Reading a minibinder interface on a Thalassolituus DUF1801 protein

The surface this binder covers is a largely hydrophobic stretch of helix and strand, bordered by loops and a few charged side chains. It belongs to a DUF1801 domain-containing protein from Thalassolituus, and the binder is a 71-residue minibinder. Every structure and outcome here reflects how a computational model sees the interface, and none is a laboratory measurement.

Target sequence: MSKHWTPVTERHLAAMLRHAEQQMDPALHQIWQLIRLPLPELWQQHPWGDEGCGFWVVAVFGKTCVYFNDISQGFNSSIFMSWGHIEDYQTHTDALDVHLERLFQSHPDLTSAAN

Starting binder: SELTKYEINLRPLRLMIELIERYDSMSEEDKKLFQIIKKEQRKNFIEQNPNEGDISEDIREFAEEVFKRFD

Co-folded model of the target and the binder:
């Protein structure tokens, strides 16, 4: 009963990202290619990320980071106030492409330019 | 520490630098997206470093050069 969750491996995360990219329509894929981190980064999040030593952040847009939630096994977003620290946590998660579509509904100028 | 803070403050600039390096090969649609993304990244960088002492003068000057590219 002492084992804590750990972040997925970089290889497993890369496979998840490749799968999600295959599901993206062209406009979403364009935006994704410009906001994704060159390499995912493990950021701290208190308290939910503490047991696993952080969550993987895969993209940044403005004040928003997109992270993989190992506890819920899906993607969500949070604001961040300093690089490397995720401010919020939500149990609800989705596949990356589904989450990104929802995220960008609040950024209509971005989605308009992608057409 | 100062080294850690310096490294952290450079990461947002490295993302923009990689996009800048690709700019000439972008489609017109990607260039429009680039401008929107650059604006948001610049805004966030300023908001995360509001005080003069938060980052070194050299980093601030370099950031200004980065965010001016392709205006």
């Amino acid at each position: 009963m002492s084992k804590h969750w750990t972040p997925v491996t970089e290889r497993h995360l890369a496979a998840m990202l490749r799968h999600a990219e295959q599901q993206m329509d062209p406009a979403l894929h364009q935006i994704w290619q410009l906001i994704r981190l060159p390499l995912p980064e493990l950021w701290q999040q208190h308290p939910w990320g503490d047991e696993g030593c952080g969550f993987w952040v895969v993209a940044v847009f403005g004040k928003t980071c997109v992270y993989f939630n190992d506890i819920s096994q899906g993607f969500n977003s949070s604001i961040f106030m300093s690089w490397g620290h995720i401010e919020d946590y939500q149990t609800h998660t989705d596949a990356l492409d589904v989450h990104l579509e929802r995220l960008f509904q609040s950024h209509p100028d971005l989605t308009s330019a992608a057409n | 520490s100062e080294l850690t803070k310096y490294e952290i403050n450079l990461r947002p600039l490295r993302l923009m630098i990689e996009l800048i390096e690709r700019y000439d090969s972008m489609s017109e649609e990607d260039k429009k997206l680039f401008q929107i993304i650059k604006k948001e990244q610049r805004k966030n960088f300023i908001e995360q470093n509001p005080n003069e002492g938060d980052i070194s003068e050299d980093i601030r000057e370099f950031a200004e050069e980065v965010f001016k590219r392709f205006d």

At the start, the binder's first helix lies against target L34, L37, P38, E41 and W83. Its second runs from target Q30 and the helical residues around L110, past F61, to the loops holding K63 and F80. Each candidate makes one substitution in the best design so far and is compared with that design.

If we make D30Q in the binder's second helix, do we lose affinity? No, we are predicted to gain it. The aspartate hydrogen-bonds to target Q30, whereas the longer, neutral glutamine rests against target Q30 and L34 and hydrogen-bonds to target Q33. Binder R22 and S27 also gain hydrogen bonds nearby, so better reach and a richer polar network may both help. D30Q is carried forward.

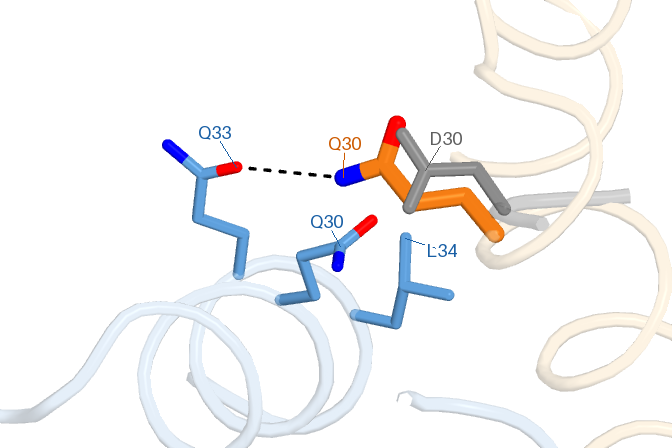
Binder D30Q beside target Q30, Q33 and L34, with the old side chain gray, the new one orange and target residues blue. The close-ups each come from a single predicted structure, whose polar contacts are dashed; the text goes by what most predictions agree on, which may be fewer bonds.

Does Q41M, farther along that helix, improve or worsen binding? Neither; it looks neutral in the prediction. Glutamine hydrogen-bonds to the backbone of target G62, while methionine only grazes target V60 and G62. That bond appears dispensable, but methionine brings no advantage and is not kept.

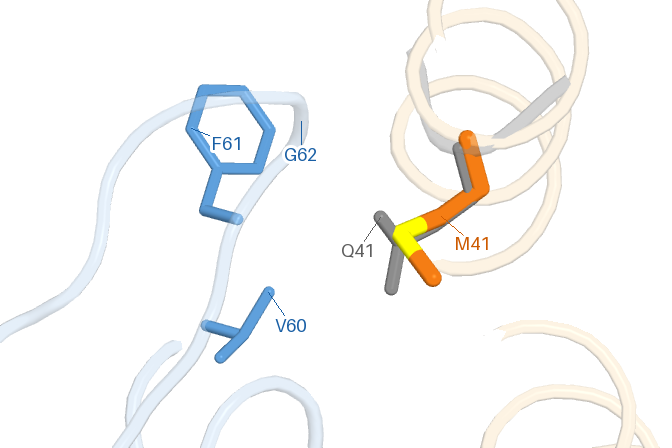
Binder Q41M near target V60, F61 and G62.

Does R11K, in the first helix, leave affinity unchanged? No, predicted affinity increases. Both side chains form a salt bridge with target E41 and lie against target W83, as suits a positive charge on a long carbon stem. Contacts shift elsewhere, but none clearly explains the gain. R11K joins the best design so far.

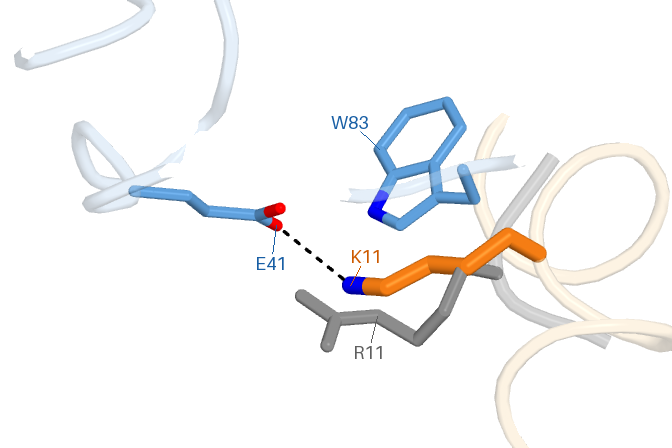
Binder R11K with target E41 and W83.

If we make I37V in the second helix, does affinity fall? No, it is predicted to hold. Isoleucine touches target L34 and F61, and valine, a carbon shorter, retains only F61. A smaller hydrophobic side chain seems adequate, though the design keeps isoleucine.

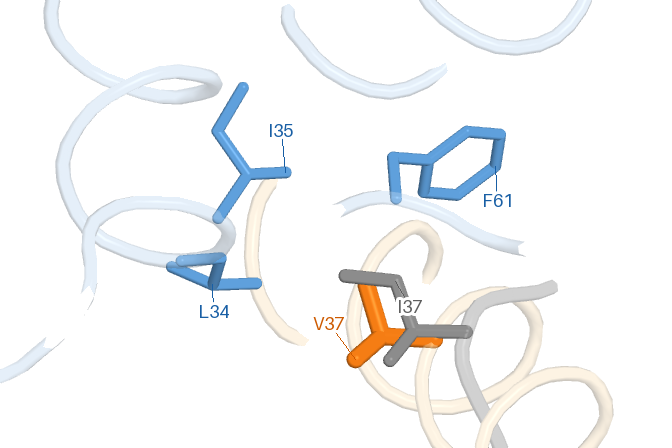
Binder I37V near target L34, I35 and F61.

Can you tell whether M26F, in the loop between the helices, helps or harms binding? It is predicted to do neither. Methionine and phenylalanine both lean on target L34, suggesting that either greasy side chain can cover it. Methionine stays.

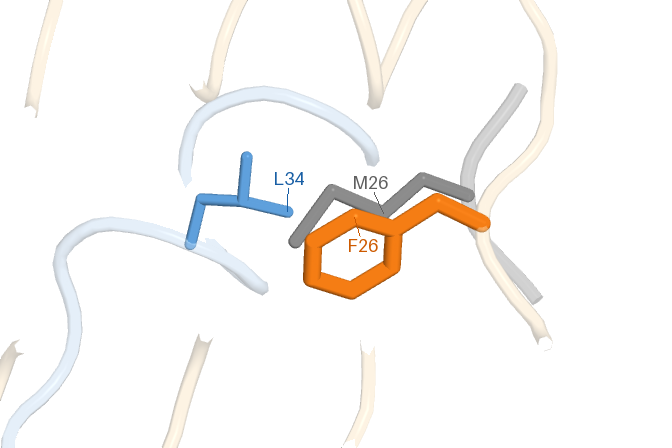
Binder M26F beside target L34.

Does E47Q, late in the second helix, leave affinity intact? Yes, according to the model. The salt bridge to target K63 becomes a hydrogen bond, so a polar partner seems sufficient there even without a charge. The substitution is not adopted.

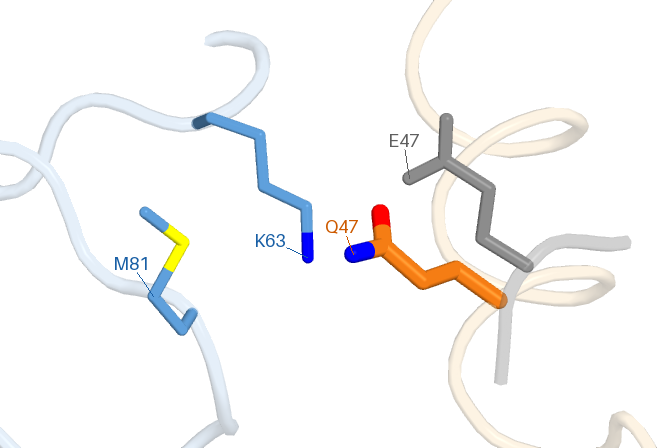
Binder E47Q near target K63 and M81.

If we make Q30I in the binder, do we lose affinity? Yes, predicted affinity falls sharply. Isoleucine still touches target Q30 and L34, but cannot make glutamine's hydrogen bonds to target Q33 and the backbone of target Q30. Binder S27 loses its hydrogen bond too. This spot apparently needs a polar group as well as packing, and glutamine remains.

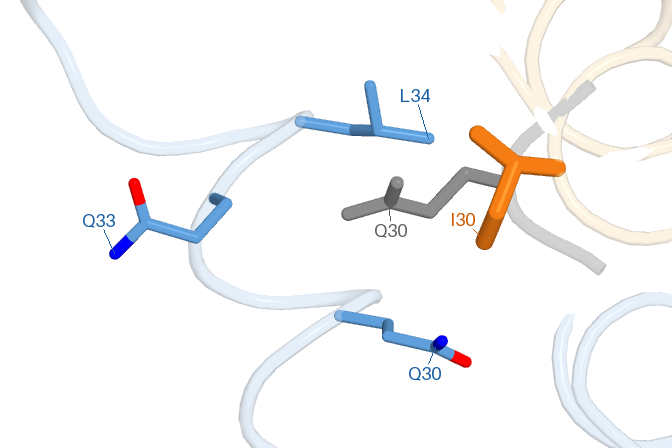
Binder Q30I with target Q30, Q33 and L34.

Is binding better or worse with Q30D, which restores the binder's original residue? Worse, in the prediction. Aspartate hydrogen-bonds to target Q30 but gives up target Q33 and L34, and binder M26 and S27 lose their contacts. Its shorter reach may be responsible, and glutamine is retained.

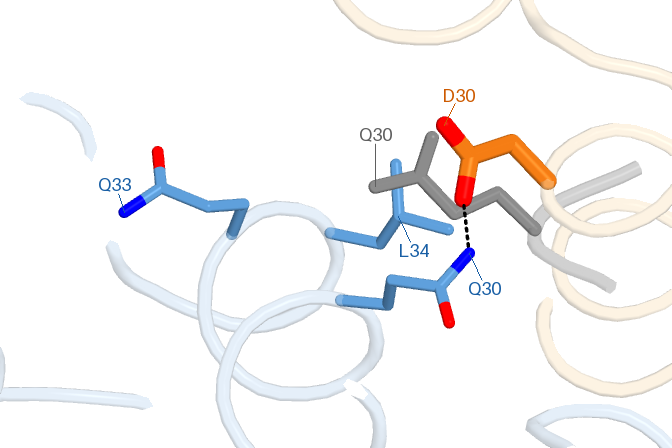
Binder Q30D with target Q30, Q33 and L34.

Does L33I, in the second helix, leave affinity where it was? No, computed affinity rises. Leucine here contacts target I31, L34 and F61. Isoleucine trades F61 for target Q30, A113 and A114, while binder E40 picks up F61. Branching closer to the backbone may fit better between these target helices. L33I is carried forward.

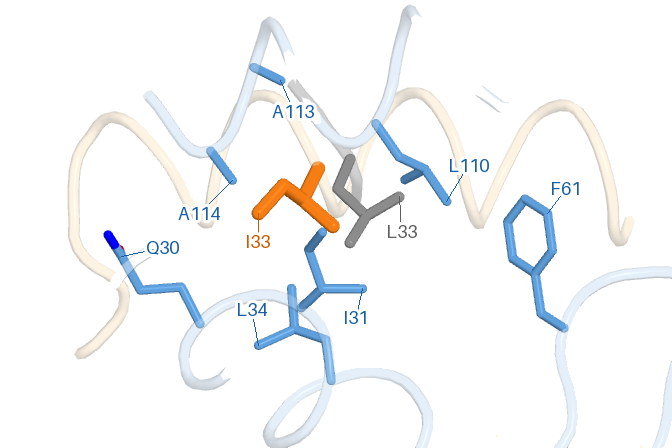
Binder L33I among target Q30, I31, L34, F61, L110, A113 and A114.

If we make L19M in the first helix, is affinity lost? Yes, the model expects a drop. Leucine sits against target L34, which methionine merely brushes. The flexible, unbranched chain probably fills this space less well, so leucine stays.

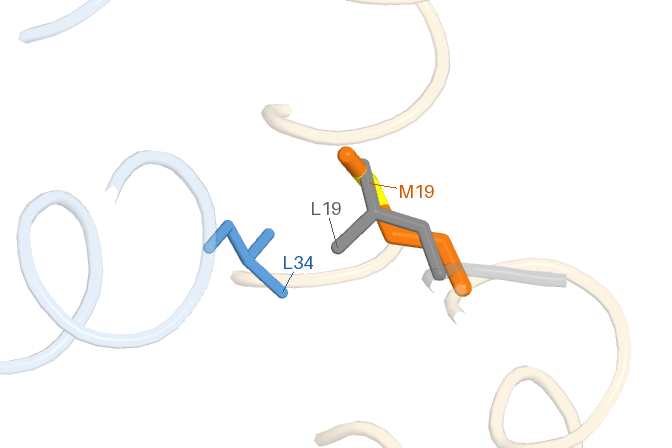
Binder L19M beside target L34.

Does F34M, in the binder's second helix, strengthen or weaken binding? It is predicted to weaken it greatly. Both residues make only glancing contact with target L34, so direct contacts do not explain the loss. The ring may support the binder's own fold, and it is left in place.

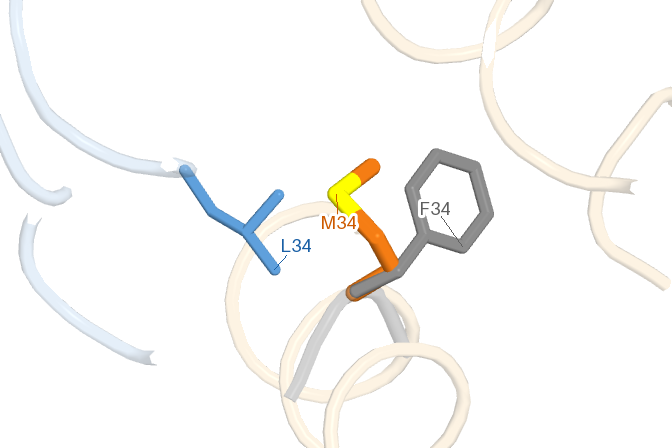
Binder F34M near target L34.

Does affinity survive E18Y in the first helix? Yes, predicted affinity is about the same. Glutamate and tyrosine both rest on target P38, so neither the charge nor the ring seems decisive. The design keeps glutamate.

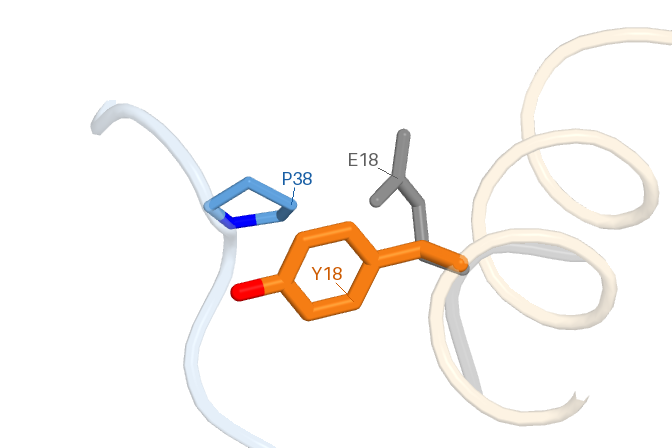
Binder E18Y beside target P38.

If we make I33Q in the binder, do we give up affinity? Yes, a great deal in the prediction. Glutamine retains target L34 and gains packing and a backbone hydrogen bond at target L110, but leaves target Q30, I31, A113 and A114. The new bond probably cannot repay placing an amide in a mostly nonpolar site. Isoleucine remains.

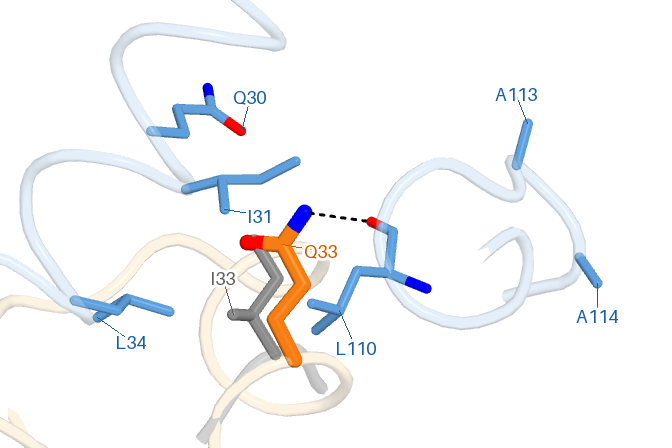
Binder I33Q among target Q30, I31, L34, L110, A113 and A114.

Can you tell whether R22F, in the first helix, improves or worsens binding? Predicted binding is far worse. Arginine hydrogen-bonds to the backbone of target Q33, which phenylalanine's side chain cannot do. The model cannot place this candidate reliably, however, so its contacts and the cause are uncertain. Arginine is kept.

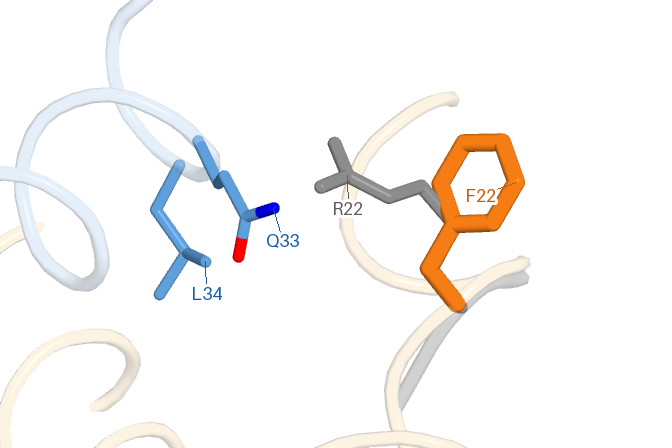
Binder R22F near target Q33 and L34, with the variant superimposed on the earlier design's pose.

Does L19A leave the binder's affinity intact? No, predicted affinity drops steeply. Alanine loses leucine's contact with target L34 and finds no lasting replacement, presumably because a methyl group is too short to cross the gap. Leucine stays.

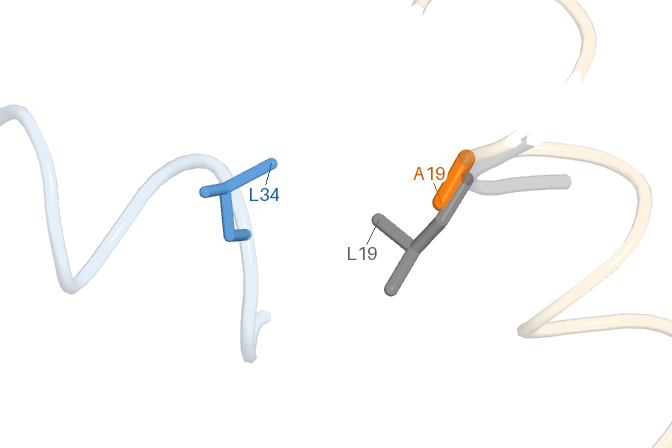
Binder L19A near target L34.

If we make Q30D now, with binder I33 in place, do we lose affinity? No, this time it is predicted to hold. Like glutamine, aspartate now touches target Q30 and L34 and hydrogen-bonds to the former, although binder R22, M26 and S27 lose contacts. Glutamine no longer bonds to target Q33 in this background, which may narrow its advantage. It stays, but its benefit appears to depend on its neighbors.

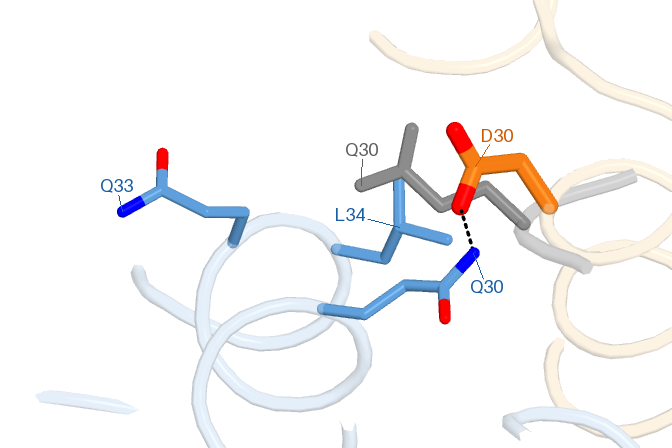
Binder Q30D in the I33 background, with target Q30, Q33 and L34.

Does L19F improve or worsen binding? It worsens predicted binding by a wide margin. The ring touches target L34, as leucine does, but binder R22 and M26 lose their holds on target Q33 and L34. Its bulk may disturb those neighbors. With methionine and alanine also faring worse, the site seems to favor the size and shape of leucine, which is retained.

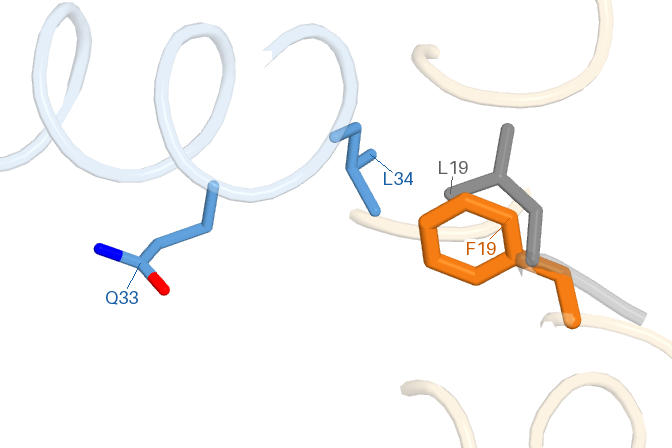
Binder L19F with target Q33 and L34.

Does I8Q, early in the first helix, leave affinity unchanged? No, modelled affinity increases. Isoleucine only skims target S82 and W83, whereas glutamine settles against W83. Far along the interface, binder Q41 and Q48 gain hydrogen bonds to the backbones of target G62 and F80. A longer, polar side chain may suit the tryptophan's edge of the site and help seat the binder. I8Q is carried forward.

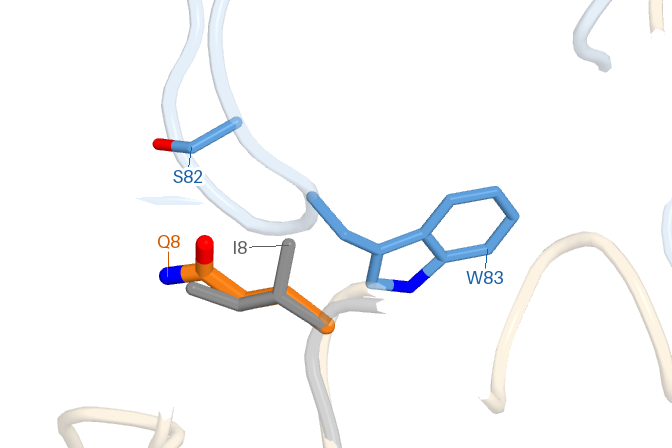
Binder I8Q with target S82 and W83.

The best design overall combines I8Q, R11K, D30Q and L33I. It is predicted to bind far better than the starting design, and its interface is modelled with confidence.

Final binder: SELTKYEQNLKPLRLMIELIERYDSMSEEQKKIFQIIKKEQRKNFIEQNPNEGDISEDIREFAEEVFKRFD

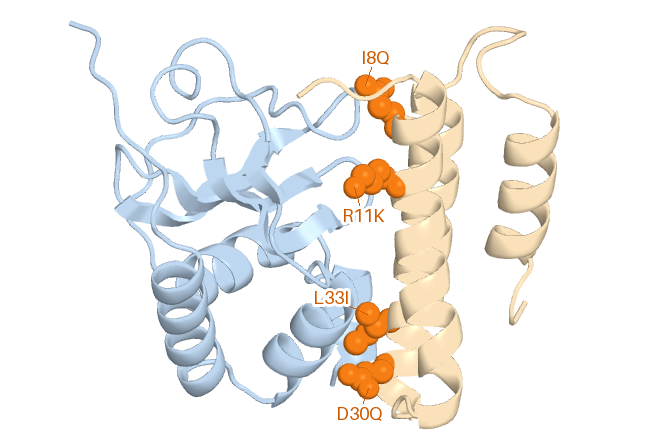
The whole final complex, with the target pale blue, the binder pale orange and side chains that differ from the start as orange spheres.

The predictions favor close hydrophobic packing around target L34. Binder position 19 does best with leucine, and position 33 with isoleucine reaching target I31, A113 and A114, while binder I36 and I37 cover target F61. Around that core they favor polar side chains: glutamine at binder 30 (or aspartate, given I33), arginine at 22 by the backbone of target Q33, lysine at 11 between target E41 and W83, and glutamine at 8 against W83. Binder positions 18, 26, 37, 41 and 47 each tolerate the alternative tried. The changes to avoid, on these predictions, are alanine, methionine or phenylalanine at binder 19, glutamine at 33, isoleucine at 30, phenylalanine at 22, and methionine in place of binder F34, which matters despite hardly meeting the target.